# An antibody interface on an EF-Tu-like domain from Actinoallomurus

The surface covered by this antibody Fv consists mainly of a loop and the strand that follows it, with a helix to one side. It belongs to a translation elongation factor EF-Tu-like domain-containing protein from Actinoallomurus. Structures and outcomes alike are computed, not measured: every effect reflects a comparison of predicted interfaces.

Target sequence: MSTHDFHFVVERVFGIAGRGTVAVGTLVSGQVTSGDTVCLHTDAGIVRVDDVWVELTGAGTDRLALLFRGLTKEDLLPGTIVRSCRD

Starting Fv: VH: QVQLVQSGGEVKKPGASVKVSCKASGYTFTDDYISWVRQAPGQGLEWMGWIDPDDGETNYEQKFQGRVTMTTDTSTGTAYMELRSLTSDDTAVYYCARVNDLSNTWIYAYVMDVWGQGTTVTVSS VL: DIQLTQSPDSLAVSLGERATINCKSSQSLFLRIFSRNALAWYQQKPGQPPKLLIYWASNRASGVPDRFSGSGSGTDFTLTISSLQAEDVAVYYCQQTRSRSKTFGGGTKVDIK

Predicted structure:
Amino acid sequence: MSTHDFHFVVERVFGIAGRGTVAVGTLVSGQVTSGDTVCLHTDAGIVRVDDVWVELTGAGTDRLALLFRGLTKEDLLPGTIVRSCRD
Amino acid sequence: QVQLVQSGGEVKKPGASVKVSCKASGYTFTDDYISWVRQAPGQGLEWMGWIDPDDGETNYEQKFQGRVTMTTDTSTGTAYMELRSLTSDDTAVYYCARVNDLSNTWIYAYVMDVWGQGTTVTVSS
Amino acid sequence: DIQLTQSPDSLAVSLGERATINCKSSQSLFLRIFSRNALAWYQQKPGQPPKLLIYWASNRASGVPDRFSGSGSGTDFTLTISSLQAEDVAVYYCQQTRSRSKTFGGGTKVDIK
């Protein structure tokens, strides 16, 4: 499925006690909607992560903040690429 | 019937460059990274880097950064590895390998599941 | 920079006996997000390219005989050949895939006693 070629680069990561982990970064292309499933391209492999939430969009900018409720700061590193999952 | 077929062996002088080809067949070429691994005579395996044929992005081992260029030609399904400024320490068999996750799970490993036959590069004065 | 140390450098095992190969990593290869260890094992027979045996430390690749198994976690990993066959004469390599650099161990040569 390539109609939504979502591509986001993680720049900064913040843990929020009791809520999860927020990744702030640059949207390179495409779009994401709260509740979507995405794929994390890490140094070690690719992992599918459900239920991503959009916390912040900058009007007229390419900045996003994404909340990952099931992840910790140690699960996300700056430079991680977040993309649409390949089917 | 996934197959990677490499170009023939080469003899080079120090200071020259070598470009090894790797022709892929039996799968969608742009789906998987191509890794390059070399093995000096009597030695172990040394990972050199990989390329994503889908967008041309590369990940080079730091030792080779600046001396190696990996490219692809998606119209022919061929990957290339060029190593410049050769020394005798570069004498080795050079392998290409497909990076693919063999499981149908929610996680994918970066493993080399199919390998080319190898290309011997000899650097001698 | 993750270093892998294999032991022994070589071993000779009688046909039908167990062969045990160890791989020790300078850093933990366990990744919580994957619930897996980023370690693979390869077999290289004389005159041939390497062949993938094990990924994620313990998952057997398709077509690999049941006598091959991988185990371990964190920094200590083992490849076991439960009943050595003549065709298992090879050099075996571990590889870490945790970092951007995909480091191989030095190899372990397995021969028939």
């Amino acid at each position: 499925m390539s109609t939504h070629d979502f591509h986001f680069v993680v720049e900064r990561v913040f843990g929020i006690a009791g809520r999860g982990t927020v990744a702030v970064g640059t949207l390179v292309s495409g779009q994401v909607t709260s509740g979507d499933t995405v794929c994390l391209h890490t140094d070690a492999g690719i992992v599918r992560v459900d239920d991503v939430w959009v916390e912040l969009t900058g009007a007229g900018t390419d900045r996003l903040a994404l909340l990952f409720r099931g992840l910790t700061k140690e699960d996300l590193l700056p430079g991680t690429i977040v993309r649409s999952c390949r089917d | 019937q996934v197959q990677l077929v490499q170009s023939g062996g080469e003899v080079k002088k120090p200071g020259a460059s070598v470009k090894v080809s790797c022709k892929a067949s039996g799968y969608t070429f742009t789906d998987d990274y191509i890794s390059w691994v070399r093995q000096a005579p009597g030695q172990g395996l040394e990972w050199m880097g990989w390329i994503d044929p889908d967008d041309g992005e590369t990940n080079y081992e730091q030792k080779f950064q600046g001396r190696v260029t990996m490219t692809t030609d998606t119209s022919t399904g061929t990957a290339y590895m060029e190593l410049r400024s050769l020394t005798s320490d570069d004498t080795a068999v050079y392998y290409c390998a497909r990076v693919n996750d063999l499981s149908n799970t929610w996680i994918y490993a970066y493993v080399m599941d199919v390998w080319g036959q190898g290309t011997t590069v000899t650097v001698s004065s | 920079d993750i270093q892998l140390t294999q032991s022994p450098d070589s071993l000779a095992v009688s046909l039908g006996e167990r062969a045990t190969i160890n791989c020790k990593s300078s850093q933990s290869l366990f990744l919580r997000i994957f619930s897996r260890n980023a370690l693979a094992w390869y077999q290289q027979k004389p005159g041939q390219p390497p062949k993938l045996l094990i990924y994620w430390a313990s998952n057997r690749a398709s077509g690999v005989p049941d006598r091959f198994s991988g185990s371990g976690s964190g920094t200590d990993f083992t490849l076991t050949i439960s009943s050595l066959q003549a065709e298992d004469v090879a050099v075996y390599y571990c590889q870490q895939t945790r970092s951007r650099s995909k480091t191989f161990g030095g190899g372990t040569k397995v021969d028939i006693k």

Binder residues are marked HC (heavy chain) or LC (light chain) and numbered sequentially along each chain, not by an antibody scheme. Unmarked residues belong to the target. Each variant is built on and compared with the reference, the best design so far, which is initially the starting Fv.

## The strand from Gly45 to Arg48 and its surroundings

HC Tyr108Val in CDR-H3, combined with LC Phe34Lys in CDR-L1, is predicted to be strongly deleterious. In the reference, HC Tyr108 lies against Ile46 and forms a main-chain hydrogen bond with it, while LC Phe34 covers Ala44 through Val47. The variant cannot be placed reliably on the target. A charge on this nonpolar patch may be costly, but either substitution could be responsible.

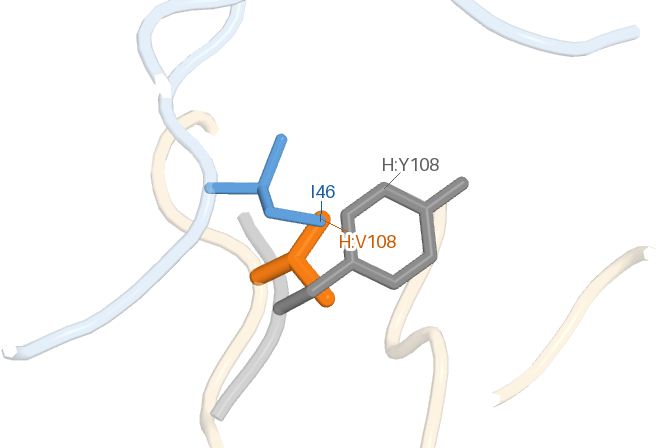
HC Tyr108Val beside Ile46, with the old side chain in gray, the new one in orange and target residues in blue. Here and below, any dashes link polar atoms that lie close in one sampled model; the description keeps to bonds found in a majority of the models.

LC Thr97Leu, in CDR-L3, is predicted to be deleterious. Both side chains only graze Asp43 and Ala44, so the contacts offer no explanation.

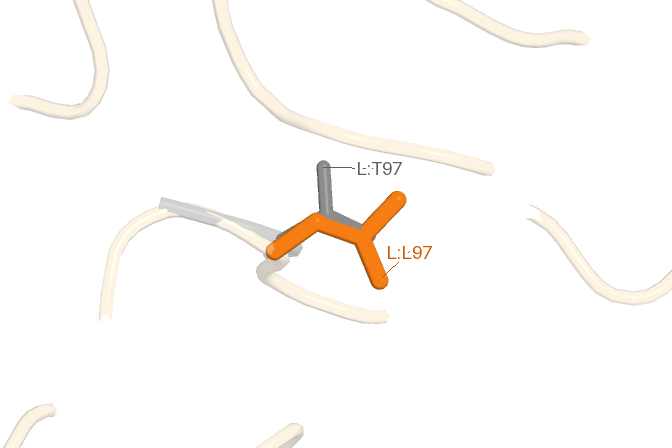
LC Thr97Leu, with no target residue near enough to be drawn.

The predicted effect of HC Ile107Ala is neutral. Isoleucine rests on Val47, whereas alanine merely brushes Ile46 and Val47, and neighboring HC Trp106 loses its packing against Arg48 and Asp50. These side-chain contacts apparently contribute little, but the reference is unchanged.

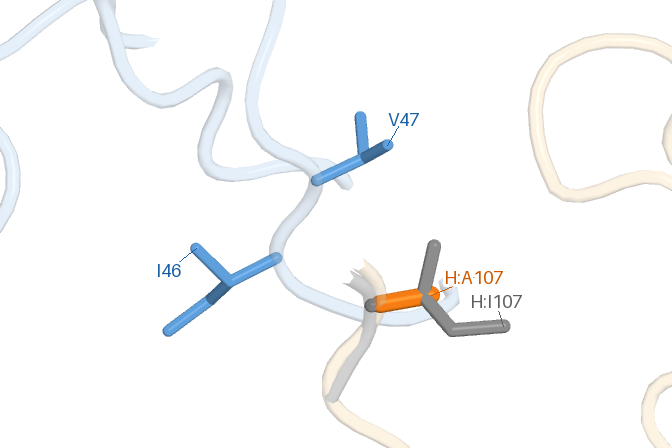
HC Ile107Ala near Ile46 and Val47.

Pairing HC Trp106Phe with LC Phe34Met is predicted to be deleterious. The smaller HC ring still meets Arg48, but its main-chain hydrogen bond to that residue and its contact with Asp50 disappear. Methionine retains Ala44, Gly45 and Val47 without reaching Ile46, and HC Ile107 no longer rests on Val47. Together these losses suggest a looser hold on the strand.

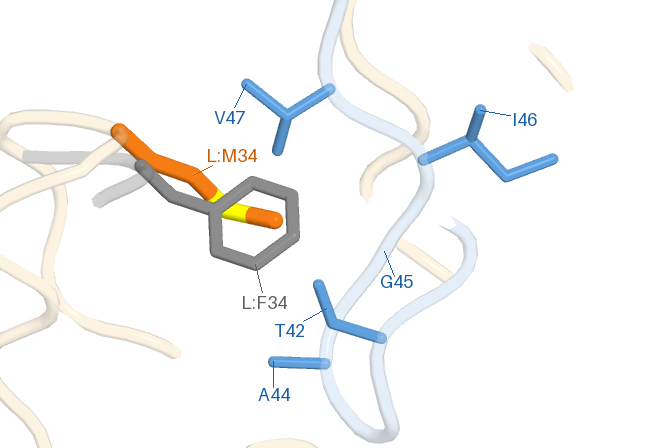
LC Phe34Met with Thr42 and Ala44 through Val47.

For HC Tyr110Met with LC Ile33Tyr, the prediction is strongly deleterious. HC Tyr110 normally spans Asp43 through Ile46 and hydrogen-bonds to the Thr42 backbone, while LC Ile33 sits among Val47, Leu71 and the helical Asp75. No dependable arrangement emerges for the variant. Methionine lacks the hydroxyl and tyrosine may crowd the LC site, but their effects cannot be separated.

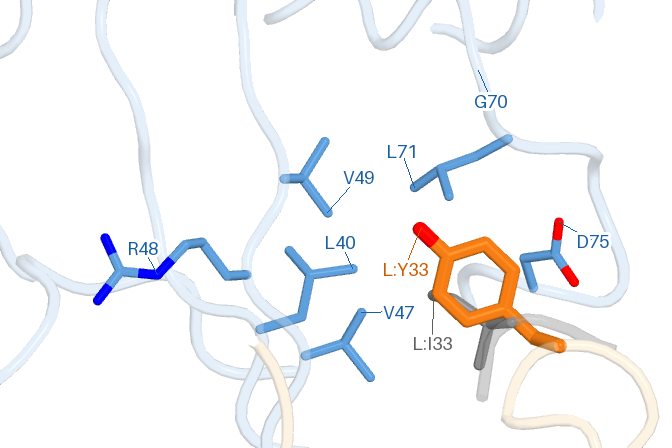
LC Ile33Tyr among target residues including Val47, Leu71 and Asp75.

HC Trp106Met together with LC Phe34Tyr is also predicted to be strongly deleterious. The original rings cover the stretch from Ala44 to Arg48, along with Asp50, and the variant's position is too uncertain to assign new contacts. The added LC hydroxyl might be hard to bury, although this pair does not isolate it.

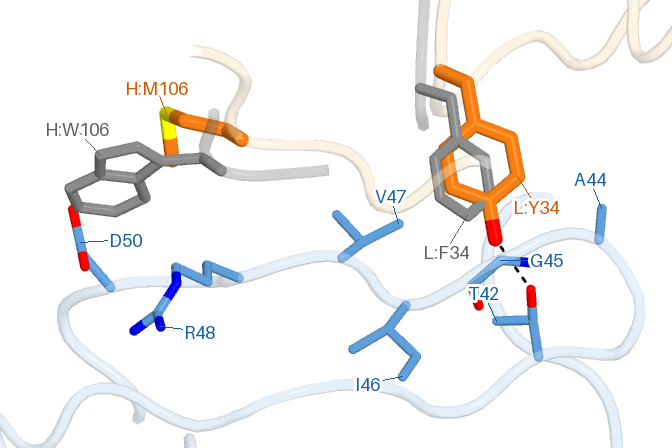
LC Phe34Tyr and HC Trp106Met along Ala44 through Arg48, with Thr42 and Asp50.

## The loop around Asp43 and Ala44

On its own, HC Tyr110Val is predicted to be deleterious, and the modelled complex becomes unreliable. A short, branched side chain presumably can neither reach the Thr42 backbone nor cover the loop as the flat ring does.

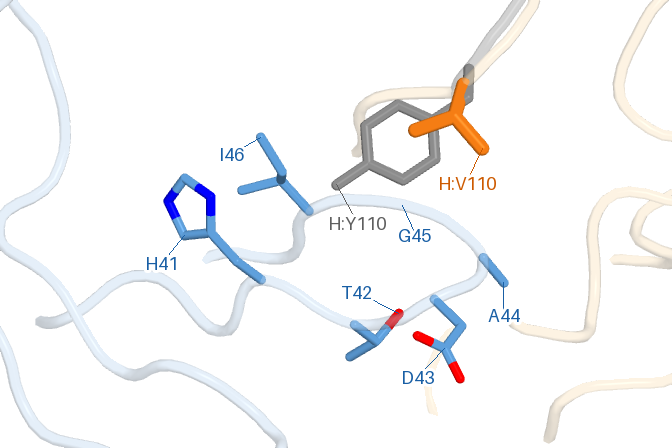
HC Tyr110Val facing His41 through Ile46.

LC Phe34Trp has a strongly deleterious predicted effect. The phenyl ring's fit over Ala44 through Val47 gives way to no trustworthy binding geometry. Since tryptophan is also aromatic, size and shape seem to matter here.

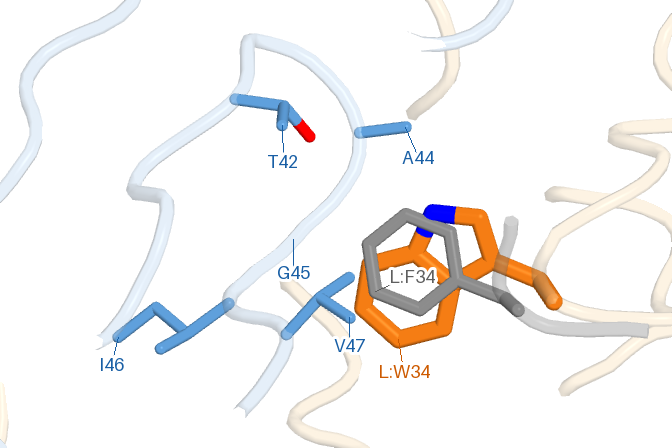
LC Phe34Trp with Thr42 and Ala44 through Val47.

Removing a side chain altogether, HC Tyr110Gly is predicted to be strongly deleterious. Nothing remains to cover the loop or bond to Thr42, and the Fv finds no well-defined placement. Added backbone flexibility may compound the loss.

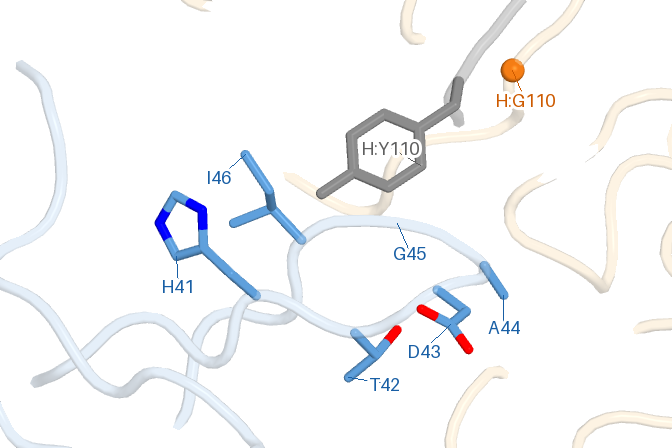
HC Tyr110Gly facing His41 through Ile46.

The combination of LC Ile33Pro and LC Arg100Tyr is predicted to be strongly deleterious. It replaces the isoleucine between Val47 and Leu71 and the CDR-L3 arginine beside Asp43, leaving the docking unresolved. Proline could distort CDR-L1, and tyrosine removes a positive charge near an acid, so either may contribute.

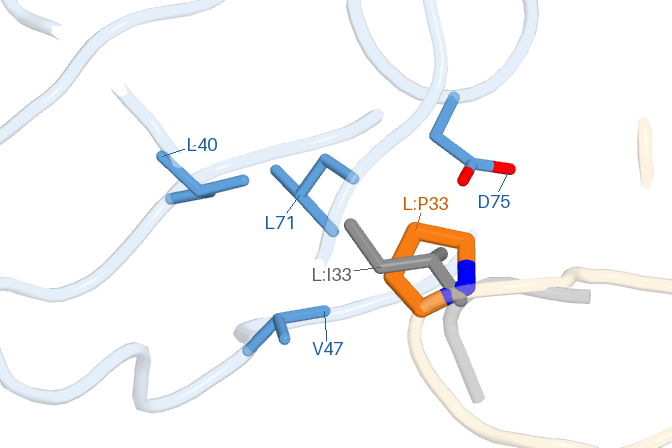
LC Ile33Pro with Leu40, Val47, Leu71 and Asp75.

## CDR-H3 along the strand and loop

HC Trp106Asp is predicted to be beneficial and becomes the reference. Aspartate keeps the main-chain hydrogen bond to Arg48 while giving up the ring's packing against Arg48 and Asp50. Elsewhere, HC Asp31 of CDR-H1 gains a salt bridge to Arg86. An acid may suit the vicinity of Arg48, although no salt bridge appears between them.

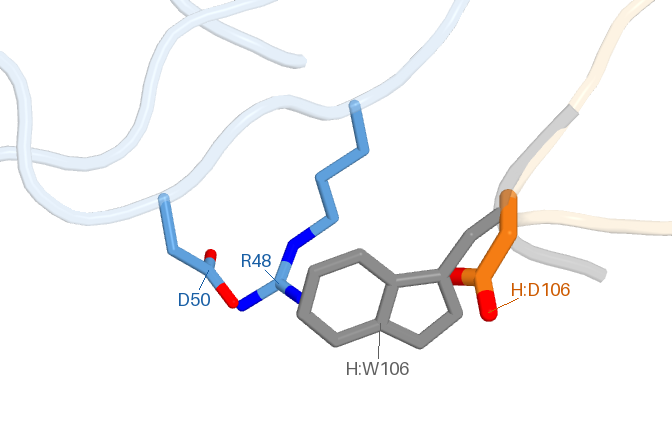
HC Trp106Asp beside Arg48 and Asp50.

In this background, HC Tyr110His is predicted to be deleterious. Histidine bonds to the backbone of Asp43 instead of Thr42 and covers only Ala44 and Gly45, while LC Leu31 loses its contact with Ala44. The smaller ring seems unable to span the loop.

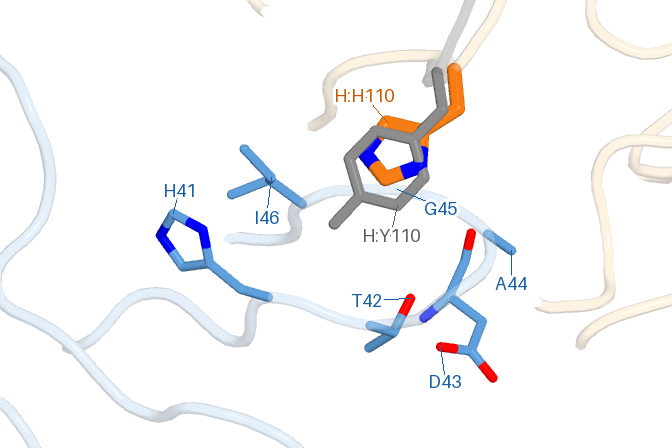
HC Tyr110His facing His41 through Ile46.

With HC Tyr108Glu the predicted effect is beneficial, and glutamate joins HC Asp106 in the reference. Like tyrosine, it lies against Ile46 and keeps the main-chain hydrogen bond. The ring is thus dispensable, but the unchanged contacts do not account for the gain.

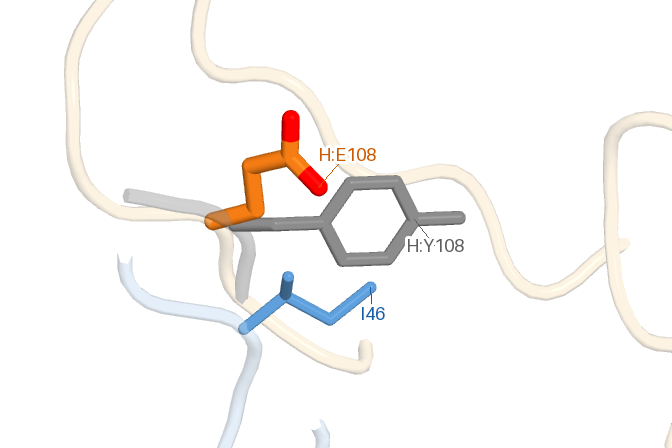
HC Tyr108Glu beside Ile46.

HC Asp106Val combined with HC Tyr110Trp is predicted to be strongly deleterious. Valine preserves the main-chain bond to Arg48, but tryptophan only skims Asp43 through Gly45 and makes no bond to Thr42. A poor fit of the larger ring is plausible, though the lost charge may also matter.

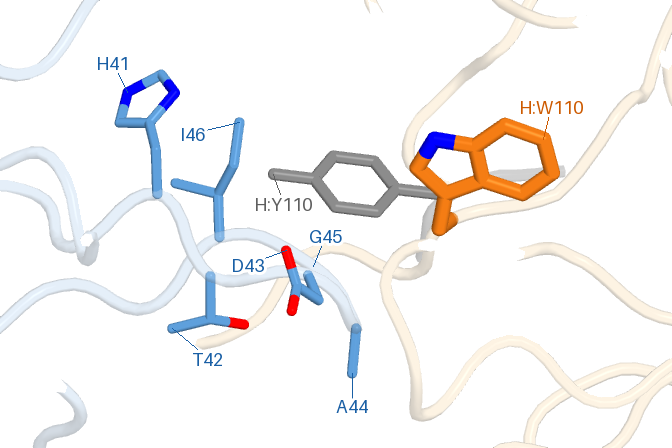
HC Tyr110Trp facing His41 through Ile46.

## The margins of the interface

HC Asp55Tyr in CDR-H2, made with HC Asn100Gly in CDR-H3, is predicted to be beneficial, and both enter the reference. Whereas the aspartate scarcely reaches His7 and Arg83, tyrosine lies against both, as suits a ring meeting flat side chains. HC Tyr33 gains a hydrogen bond to His41, HC Glu57 gains one to His7, and HC Tyr110 now presses against Thr42. HC position 100 has no persistent target contact in either form, but glycine could act through loop shape, so the credit cannot be divided.

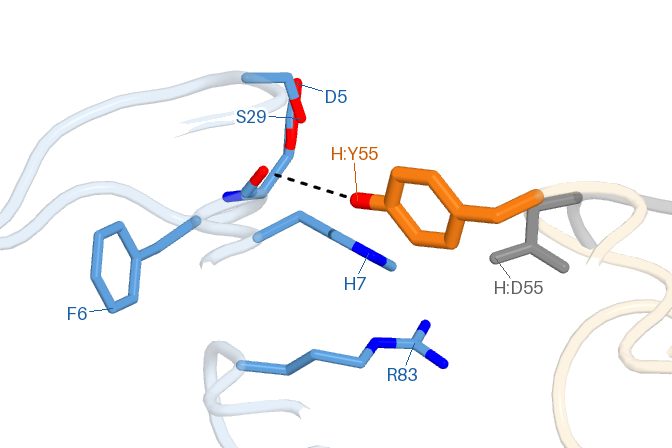
HC Asp55Tyr among target residues including His7 and Arg83.

The prediction for HC Glu108Leu with LC Arg98Leu is strongly deleterious. The HC leucine keeps both interactions with Ile46, and LC position 98 remains at the fringe of Asp43 and Ala44. However, HC Ile107 loses its contact with Val47, and HC Tyr110 loses a hydrogen bond to the Gly45 backbone. Removing two charges may shift the loops indirectly.

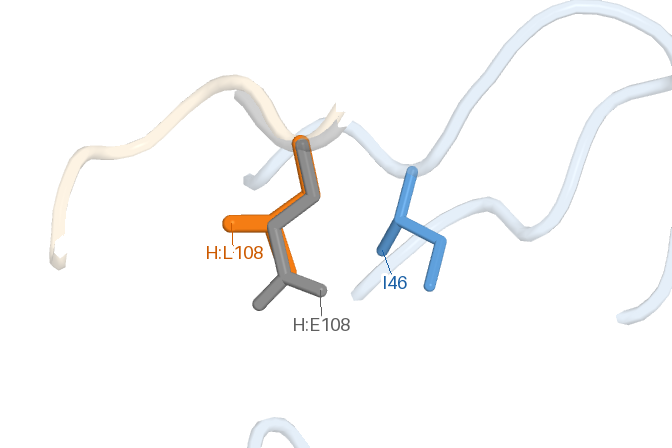
HC Glu108Leu beside Ile46.

HC Asp101Leu with LC Ser99Thr is predicted to be neutral and is not retained. Neither HC side chain engages the target consistently, and both LC side chains only just reach Asp43, consistent with peripheral positions.

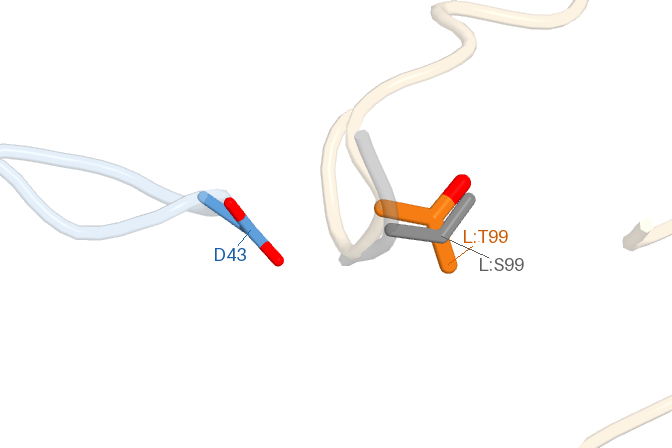
LC Ser99Thr near Asp43.

## The interface as a whole

The best design carries HC Asp55Tyr, HC Asn100Gly, HC Trp106Asp and HC Tyr108Glu, with the light chain unchanged. It is predicted to be far better than the starting Fv, although its modelled interface is only moderately confident.

Final Fv: VH: QVQLVQSGGEVKKPGASVKVSCKASGYTFTDDYISWVRQAPGQGLEWMGWIDPDYGETNYEQKFQGRVTMTTDTSTGTAYMELRSLTSDDTAVYYCARVGDLSNTDIEAYVMDVWGQGTTVTVSS VL: DIQLTQSPDSLAVSLGERATINCKSSQSLFLRIFSRNALAWYQQKPGQPPKLLIYWASNRASGVPDRFSGSGSGTDFTLTISSLQAEDVAVYYCQQTRSRSKTFGGGTKVDIK

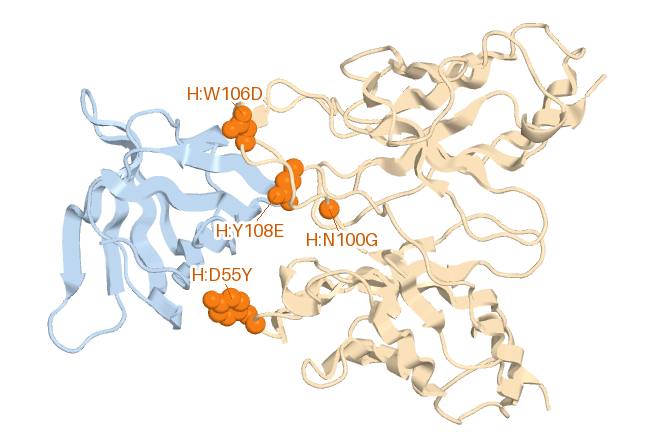
The final complex, with the target in pale blue, the binder in pale orange and the substituted side chains as orange spheres.

The predictions favor a binder that covers Thr42 through Val47 with closely fitted rings. Tyrosine at HC 110 spans the loop and bonds to its backbone, and no smaller or larger replacement tried matches it. Phenylalanine is preferred at LC 34, where tryptophan alone is strongly deleterious in the model. The favored design also keeps LC Ile33 against Val47 and Leu71, LC Arg32 paired with Asp75, and LC Arg100 and LC Lys102 beside Asp43, although none is tested singly.

Along the strand, the predictions favor main-chain hydrogen bonds to Ile46 and Arg48, with acidic rather than aromatic side chains at HC 108 and HC 106. HC 107 tolerates alanine. The interface extends to His7 and Arg83 through HC Tyr55, adopted alongside HC Gly100, with HC Asp52 and HC Asp54 forming salt bridges to Arg83. The models argue against resizing the rings at HC 110 and LC 34, against leucine at LC 97, and against exchanging the charges at HC 108 and LC 98 together for leucines.